# Shaping a minibinder against peptide-methionine (S)-S-oxide reductase

The starting design is a 64-residue minibinder with no reliably predicted position on its target, peptide-methionine (S)-S-oxide reductase. All structures and outcomes here are model predictions, not experimental results.

Target sequence: MARIVFGGGCFWGVQAFFNSFRGILSTVVGYANADQPFESLSYQEVCTGTTGAVEVIDIRYDPSVITLLDLLDAFFGIIDPTTRNQQGHDVGLQYRTGIYYTDPHDLQTIIRKVGEVVERYPQGVATEVRPLVNFYPAEEYHQCYLDKNPEGYCHIDVSKAHQRFAHLLKG

Starting binder: MSRRRRRRFNLLFEFPEELFQDVLAELVDQLLRPGEELTVTIIDQDTGETREVTISNDSAADDQ

Modelled complex:
């Protein structure tokens, strides 16, 4: 079992996107890498921009079924890696893009993927690469939100993104 | 006519100090073509201090 954490903007759409992939063992949306330890964090606190935290998806996956490189390809397929603290219409520190690892051995794969992305964006890449320092699960209301609320806000065209990454889907 | 192109990226990489040389070497290999430079912001994991590091791919000066 392996673990990777992504910040890709509003986590409702990001979770909907990744949950359909083969080899995903679990996902939890939440808040990561706050500037200091907290007992818990709320959506409201994170939205103030004072906690330093990022909206993220915590992915547990089976690397014999889906690879980190596959997940990185998919991640960069749904974000704009050139914007700072923004994805789509969502502006704020919590909407910055990032890759937060728990195993330093993943860095070589992450750097290789970032190298491919840099070639495509001469204006620069703002996506950060950092160790996961802390993680706070978001409120249950946020978990699998688009499954519960199919017409809810989503900054990603999940259907189109799934067509592009159909080779990673279950079934 | 082709001069050295300077790439200016604010790429934030934070990694363990014992991997510093290996990560920098991989950054050069993966992100830079021969003759290019990149400025990377690196955070020291122990202190939280940031520093800018300019990395370059000088190996290709001999290549072609």
């Amino acid at each position: 079992m392996a673990r990777i954490v992504f910040g890709g903007g509003c986590f409702w759409g990001v979770q909907a996107f990744f949950n359909s992939f083969r080899g995903i063992l679990s996902t939890v949306v939440g808040y990561a890498n706050a500037d200091q330890p907290f007992e818990s964090l709320s959506y409201q606190e994170v939205c103030t921009g004072t906690t330093g935290a990022v909206e993220v998806i915590d992915i547990r996956y089976d690397p014999s079924v889906i690879t980190l490189l596959d997940l990185l390809d998919a991640f960069f397929g749904i974000i704009d890696p050139t914007t700072r603290n923004q994805q789509g219409h969502d502006v704020g520190l919590q909407y910055r893009t990032g890759i937060y690892y728990t195993d330093p051995h993943d860095l070589q794969t992450i750097i290789r993927k970032v190298g491919e992305v840099v070639e495509r964006y001469p204006q620069g890449v703002a996506t950060e690469v950092r160790p996961l320092v802390n993680f706070y699960p978001a409120e249950e209301y946020h978990q699998c939100y688009l499954d519960k609320n199919p017409e809810g806000y989503c900054h990603i065209d999940v259907s189109k993104a799934h067509q592009r990454f159909a080779h990673l889907l279950k079934g | 006519m082709s001069r050295r192109r300077r790439r200016r990226f604010n790429l934030l990489f934070e990694f363990p100090e014992e991997l510093f040389q290996d990560v920098l070497a991989e950054l050069v290999d993966q992100l830079l073509r021969p003759g290019e430079e990149l400025t990377v912001t690196i955070i020291d994991q122990d202190t939280g201090e940031t520093r800018e590091v300019t990395i370059s791919n000088d190996s290709a000066a001999d290549d072609q």

Each mutant is made from, and compared with, the best design so far, called the incumbent. Mutations are always in the binder, and residues numbered above 64 belong to the target.

## 1. L12→I/F15→Y/L27→Q

L12 and F15 lie in the binder's second strand and L27 in its helix, none with a defined target contact. With these mutations, binding would probably be compromised. The mutant also lacks a dependable placement, so contacts cannot explain the decline.

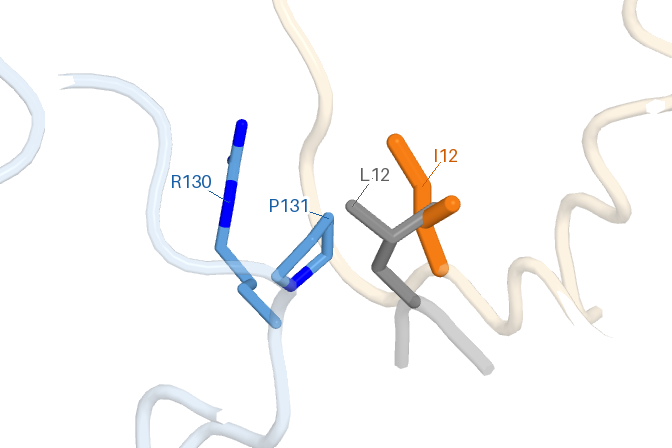
L12→I near target R130 and P131, with the old binder laid onto the new pose, the old side chain gray, the new one orange and target residues blue. The close-ups each come from a single predicted structure, whose polar contacts are dashed; a bond that most other predictions lack is treated as absent in the text.

## 2. R8→P/L11→M/L12→I

Loop residue R8 and strand residues L11 and L12 have no established partners. The predicted effect on binding is highly favorable, and this mutant becomes the incumbent.

P8 rests against target Q123, and M11 against V114 and V125. I12 contacts R130, while the backbones of M11 and I12 hydrogen-bond to those of V125 and V129. The binder appears to pair along an exposed target strand, though no single mutation can take the credit.

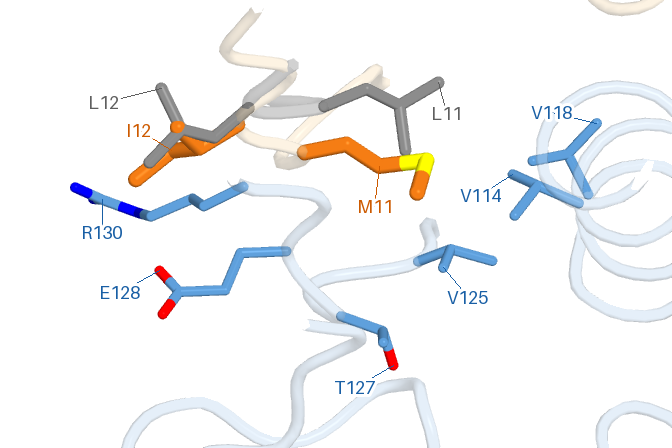
L11→M and L12→I beside target V114, V125 and R130.

## 3. F13→Y/V23→W/L27→I

Strand residue F13 contacts target V129. In the helix, V23 grazes L107 and I111, and L27 leans on I111. The mutant's predicted grip is much looser than before, and its placement becomes uncertain. A hydroxyl, a bulky indole or altered branching could each disturb this hydrophobic patch.

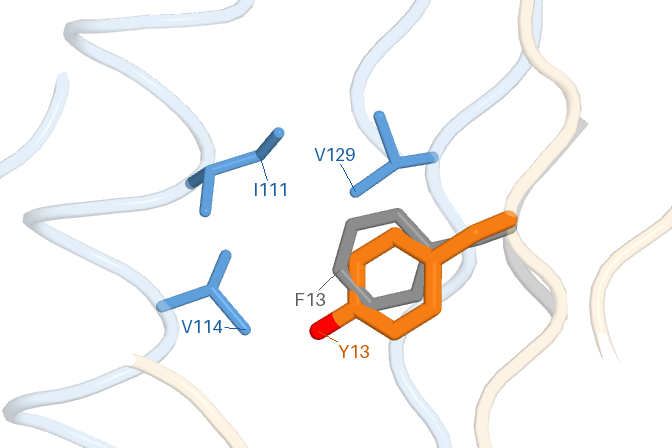
F13→Y beside target I111, V114 and V129.

## 4. M11→F/E14→D

M11 contacts target V114 and V125. E14 forms a salt bridge with R130 and uses its backbone to hydrogen-bond with Y101 and V129. With these mutations, binding would probably be severely compromised. No clear binding mode survives. Phenylalanine may fit poorly where flexible methionine sits, and aspartate has less reach than glutamate.

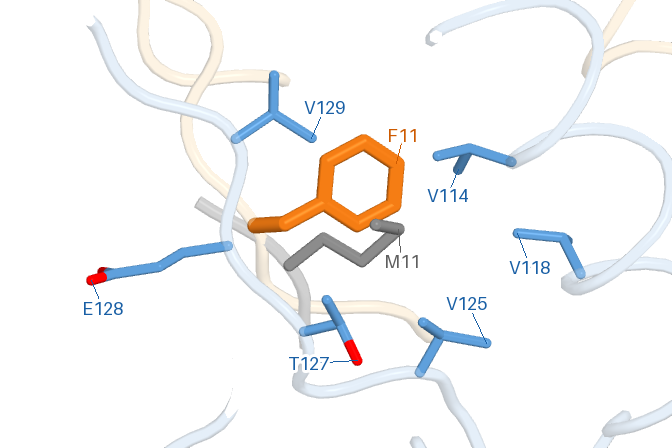
M11→F beside target V114, V118 and V125.

## 5. P8→Q/M11→F

P8 touches target Q123, and M11 lies against V114 and V125. The computed verdict is highly unfavorable, and the model cannot place the binder reliably. Two setbacks now share M11→F, which casts suspicion on the ring, although losing proline may also loosen the loop.

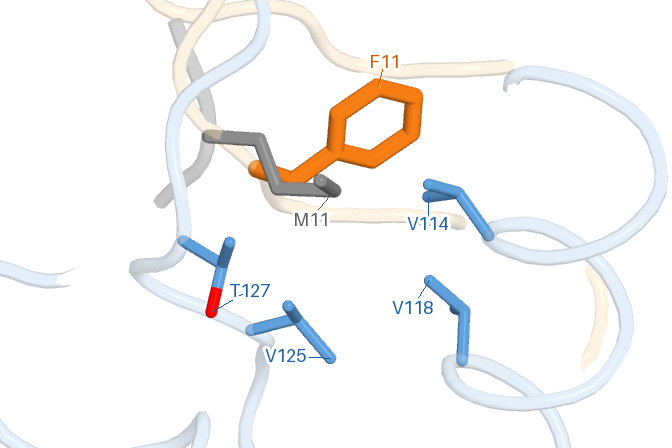
M11→F near target V114, V125 and T127.

## 6. E14→D/I43→L

E14 pairs with target R130, while I43, in the binder's third strand, contacts P131. The modelled grip is far looser, with no settled position. Both mutations look conservative, but a shorter acid or a shifted branch may be enough to spoil the fit.

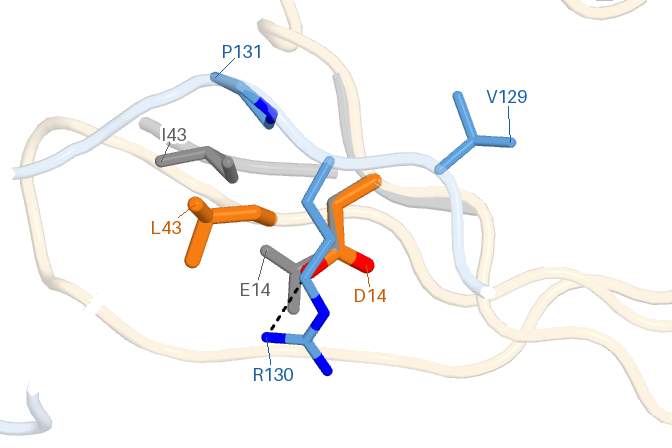
E14→D and I43→L beside target V129, R130 and P131.

## 7. E26→L/Q30→Y

Both positions face the target's helix. E26 contacts Q108 and I111 and forms a salt bridge with R112, while Q30 meets I111 and R112. With these mutations, binding would probably be improved, and the pair is carried forward.

L26 keeps the Q108 and I111 contacts, and Y30 lies against I111 and R112. The salt bridge goes, as does M11's backbone bond to V125. More hydrophobic cover around I111 plausibly outweighs those losses.

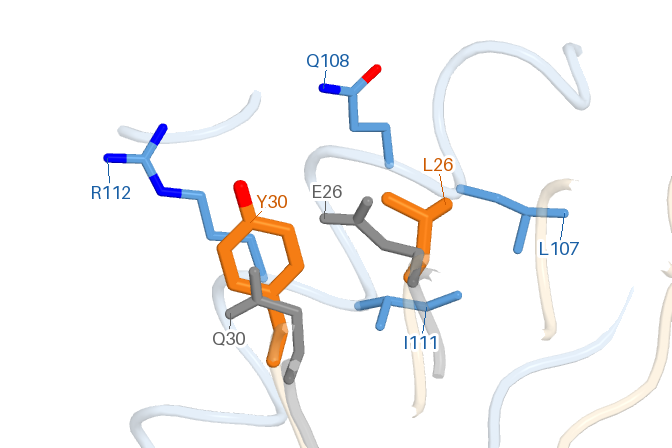
E26→L and Q30→Y facing target Q108, I111 and R112.

## 8. V23→I/L26→R

V23 only brushes target L107 and I111, whereas L26 sits against Q108 and I111. The prediction is strongly unfavorable. I23 now contacts I111, but R26 leaves it and hydrogen-bonds to Q108, and binder N10 loses its backbone bond to target R84. The new polar bond seems a poor exchange for leucine's packing.

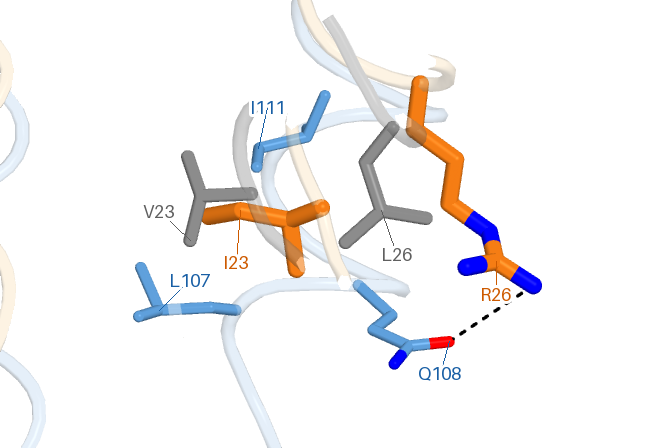
V23→I and L26→R beside target L107, Q108 and I111.

## 9. E14→Q/R33→N

In this incumbent, E14 lies against target R130 and P131, and loop residue R33 forms a salt bridge with E119. The predicted grip is much looser. Q14 keeps the backbone bonds and hydrogen-bonds to R130, while N33 scarcely reaches E119. Removing two charges that complement the target probably explains the decline.

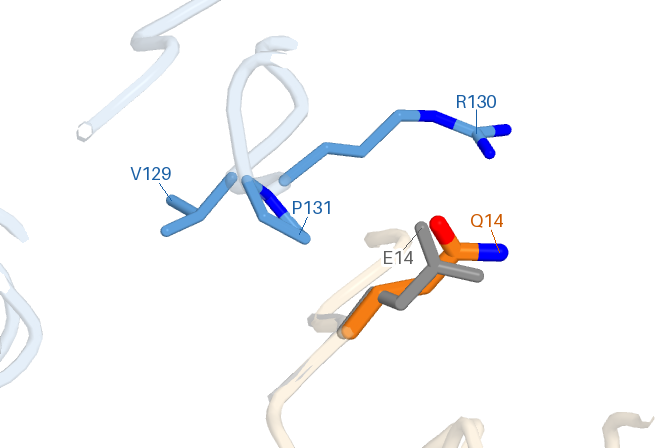
E14→Q beside target V129, R130 and P131.

## 10. L19→I/L26→R

Helix residue L19 contacts target P104, and L26 contacts Q108 and I111. With these mutations, binding would probably be greatly compromised. I19 adds a contact with L107, but R26 again gives up I111 for a hydrogen bond to Q108. The recurrence points toward arginine, whose charge may also be unwelcome near target R112.

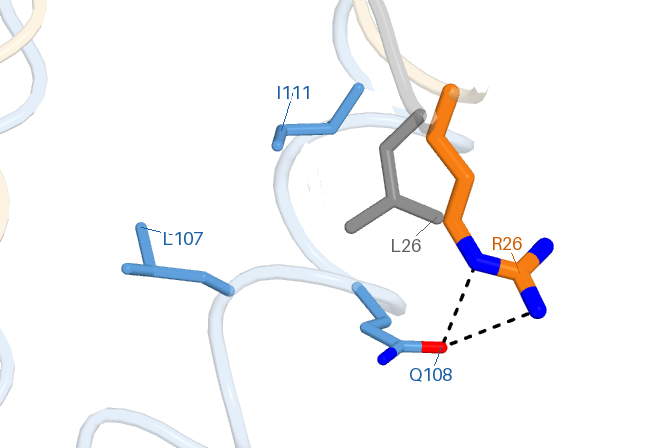
L26→R beside target L107, Q108 and I111.

## 11. R7→E/F13→Y

R7, in the first strand, has no persistent partner, while F13 contacts target V114 and V129. The computed call is highly unfavorable. E7 skims P122, Y13 trades V114 for I111, and N10 loses its bond to R84. Tyrosine's hydroxyl may suit this nonpolar spot poorly, though the charge reversal could contribute.

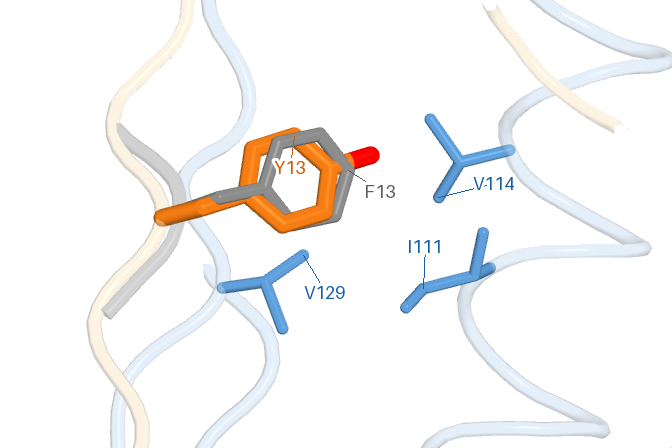
F13→Y among target I111, V114 and V129.

## 12. I12→L/E14→R

Both residues pair their backbones with target V129 and lie against R130. The modelled grip is far looser, and the binder's location becomes unclear. R14 would put a positive charge beside R130, and leucine favors strands less than isoleucine does, so either could weaken the pairing.

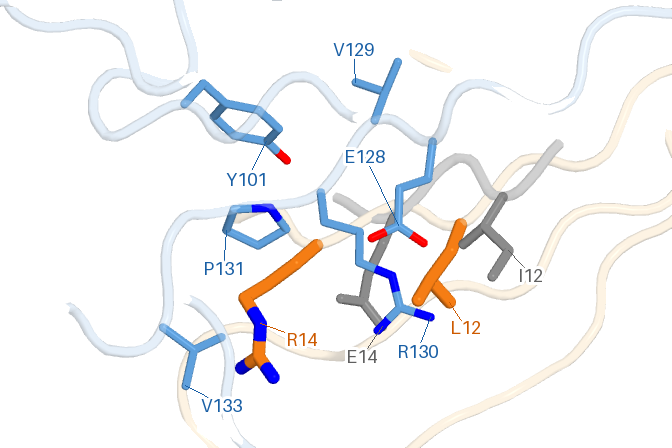
I12→L and E14→R near target Y101, V129 and R130, with the mutant laid onto the earlier design's pose.

## 13. Y30→H/I43→T

Y30 covers target I111 and R112, and I43 touches P131. With these mutations, binding would probably be about unchanged, so the incumbent stays. H30 keeps both partners, while T43 has no lasting contact. This suggests that another ring can serve at position 30 and that I43's contact is dispensable.

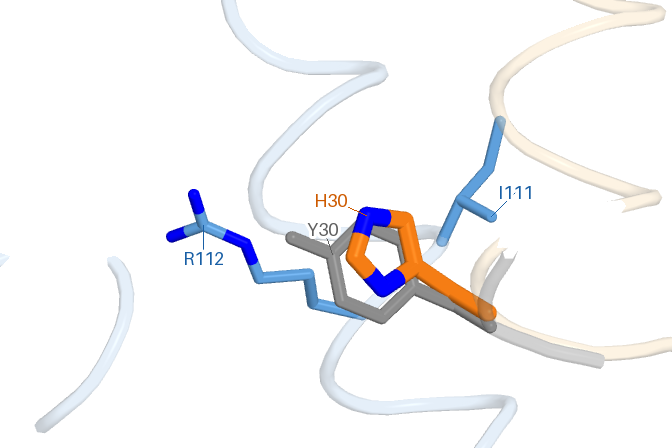
Y30→H beside target I111 and R112.

## 14. N10→Q/M11→I

The backbone of N10 hydrogen-bonds to target R84, and M11 nestles against V114 and V125. The predicted effect is very unfavorable. Q10 and I11 make only glancing contacts, and binder I43 loses P131. Isoleucine, branched close to the backbone, may lack methionine's reach.

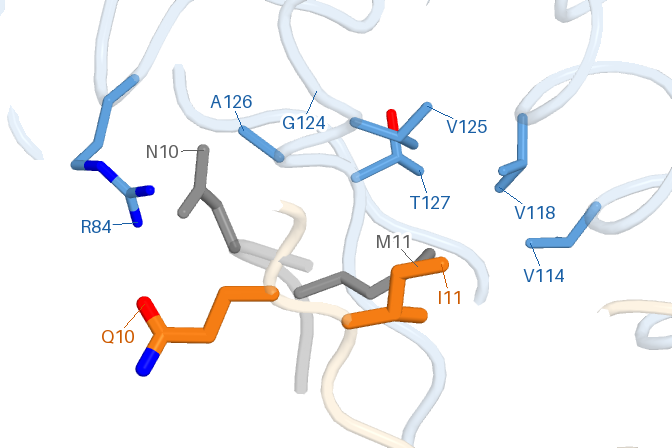
N10→Q and M11→I near target R84, V114 and V125.

## 15. M11→Q/L19→I

M11 contacts target V114 and V125, and L19 contacts P104. The predicted grip is looser than before.

Q11 leaves V114, lies along V125, A126 and T127, and hydrogen-bonds to the T127 backbone. I19 keeps P104. Elsewhere, binder F15 gains L107 and I111, and L31 gains V118, but N10 loses R84. Glutamine seems to offer methionine's length without its hydrophobic fit.

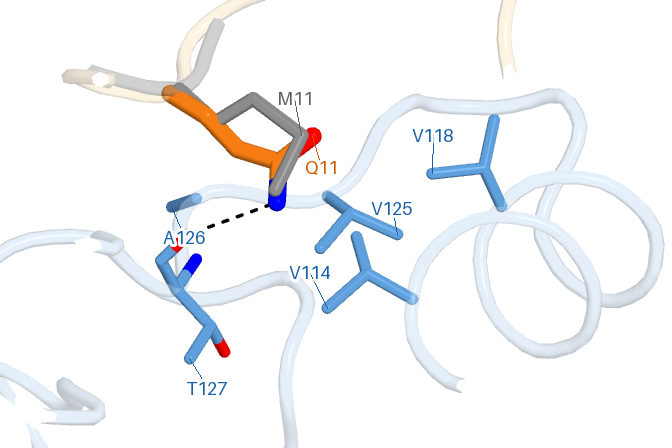
M11→Q beside target V114, V125 and T127.

## 16. R7→V/L26→F

R7 has no regular target contact, while L26 meets Q108 and I111. With these mutations, binding would probably be badly compromised. The mutant has no trustworthy placement, which leaves the cause open. Phenylalanine may be too bulky here, or R7 may matter more than its contacts suggest.

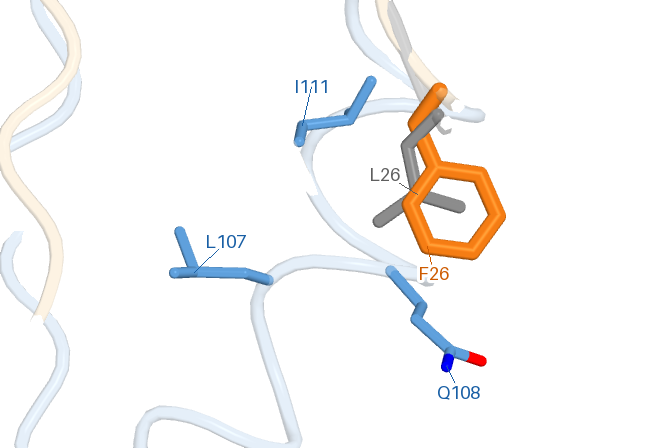
L26→F beside target L107, Q108 and I111.

## 17. E14→Q/L31→R/R33→D

E14 lies against target R130 and P131, helix residue L31 against V114 and G115, and R33 pairs with E119. The computed verdict is strongly unfavorable, with no well-defined complex. Besides neutralizing position 14, the mutations would put a charge on a nonpolar patch and an acid near E119, all plausible costs.

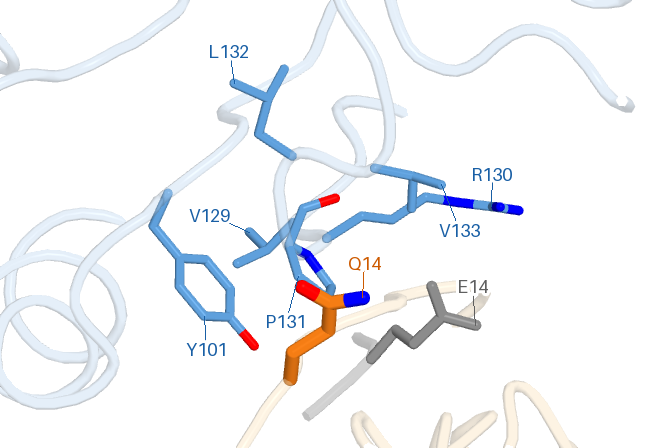
E14→Q near target Y101, R130 and P131, with the mutant laid onto the earlier design's pose.

## 18. R7→V/V23→T/L26→Q

R7 lacks a stable partner, V23 grazes target L107 and I111, and L26 contacts Q108 and I111. The predicted grip is much looser, and the binder's position is unresolved. A more polar helix face probably covers I111 less well, though R7→V may share the blame.

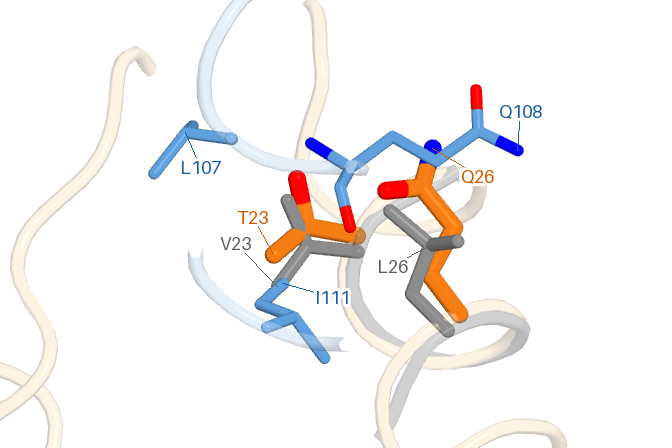
V23→T and L26→Q beside target L107, Q108 and I111.

## 19. L19→M/L38→A

L19 contacts target P104, while L38, in the third strand, makes no sustained contact. With these mutations, binding would probably be improved, and both are kept.

M19 spans P104 and L107, and A38 stays clear of the target. Binder R7 now hydrogen-bonds to the V118 backbone, N10 pairs with V125 and touches A126, and I43 loses P131. Methionine's reach may help, but I19 also reached L107 in a poorer mutant, so the gain may lie in the wider adjustment.

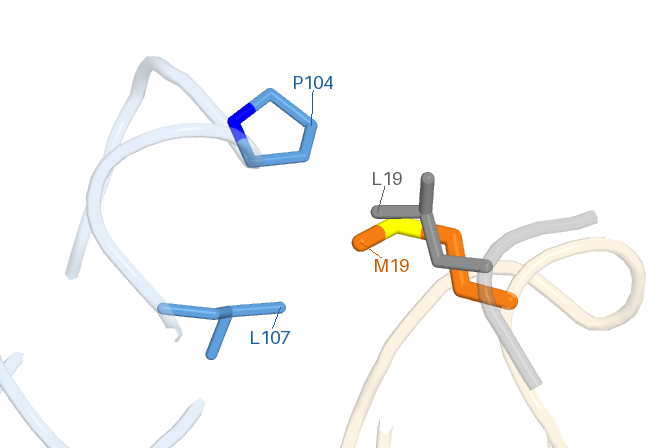
L19→M beside target P104 and L107.

## What the target wants

The best design overall carries R8→P/L11→M/L12→I/L19→M/E26→L/Q30→Y/L38→A. It is predicted to bind far better than the start, with a confidently modelled interface.

Final binder: MSRRRRRPFNMIFEFPEEMFQDVLALLVDYLLRPGEEATVTIIDQDTGETREVTISNDSAADDQ

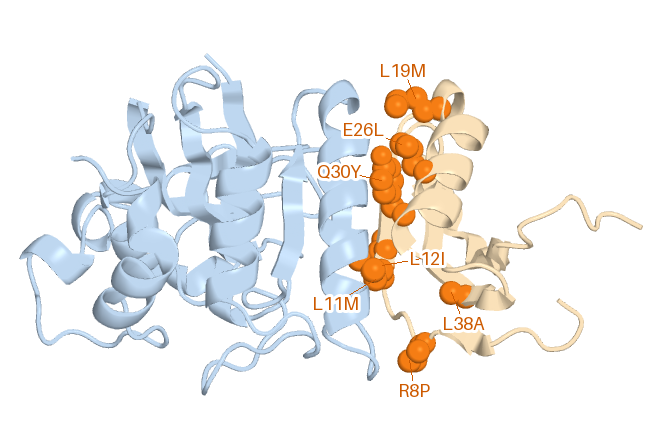
The final complex, with the target pale blue, the binder pale orange and side chains that differ from the start as orange spheres.

The predictions favor a binder strand that pairs with the target's backbone, through N10 at V125 and through I12 and E14 at V129. Along it, they prefer flexible, hydrophobic methionine at position 11 against target V114 and V125, phenylalanine at 13 against V129, and glutamate at 14 for a salt bridge with R130. In the preceding loop, P8 and F9 cover target Q123 and V118.

They also favor a largely hydrophobic binder helix against the target's helix, with M19 at P104 and L107, L26 and L27 at I111, a ring at position 30 over I111 and R112, and L31 at V114 and G115. Binder R7 and R33 supply positive charges for target E119.

The predictions discourage aromatic, branched or polar replacements for M11, tyrosine at 13, shortening, neutralizing or reversing the acid at 14, and arginine, glutamine or phenylalanine at 26. Because every mutant combines mutations, these preferences are inferences, firmest where the same result recurs with different partners.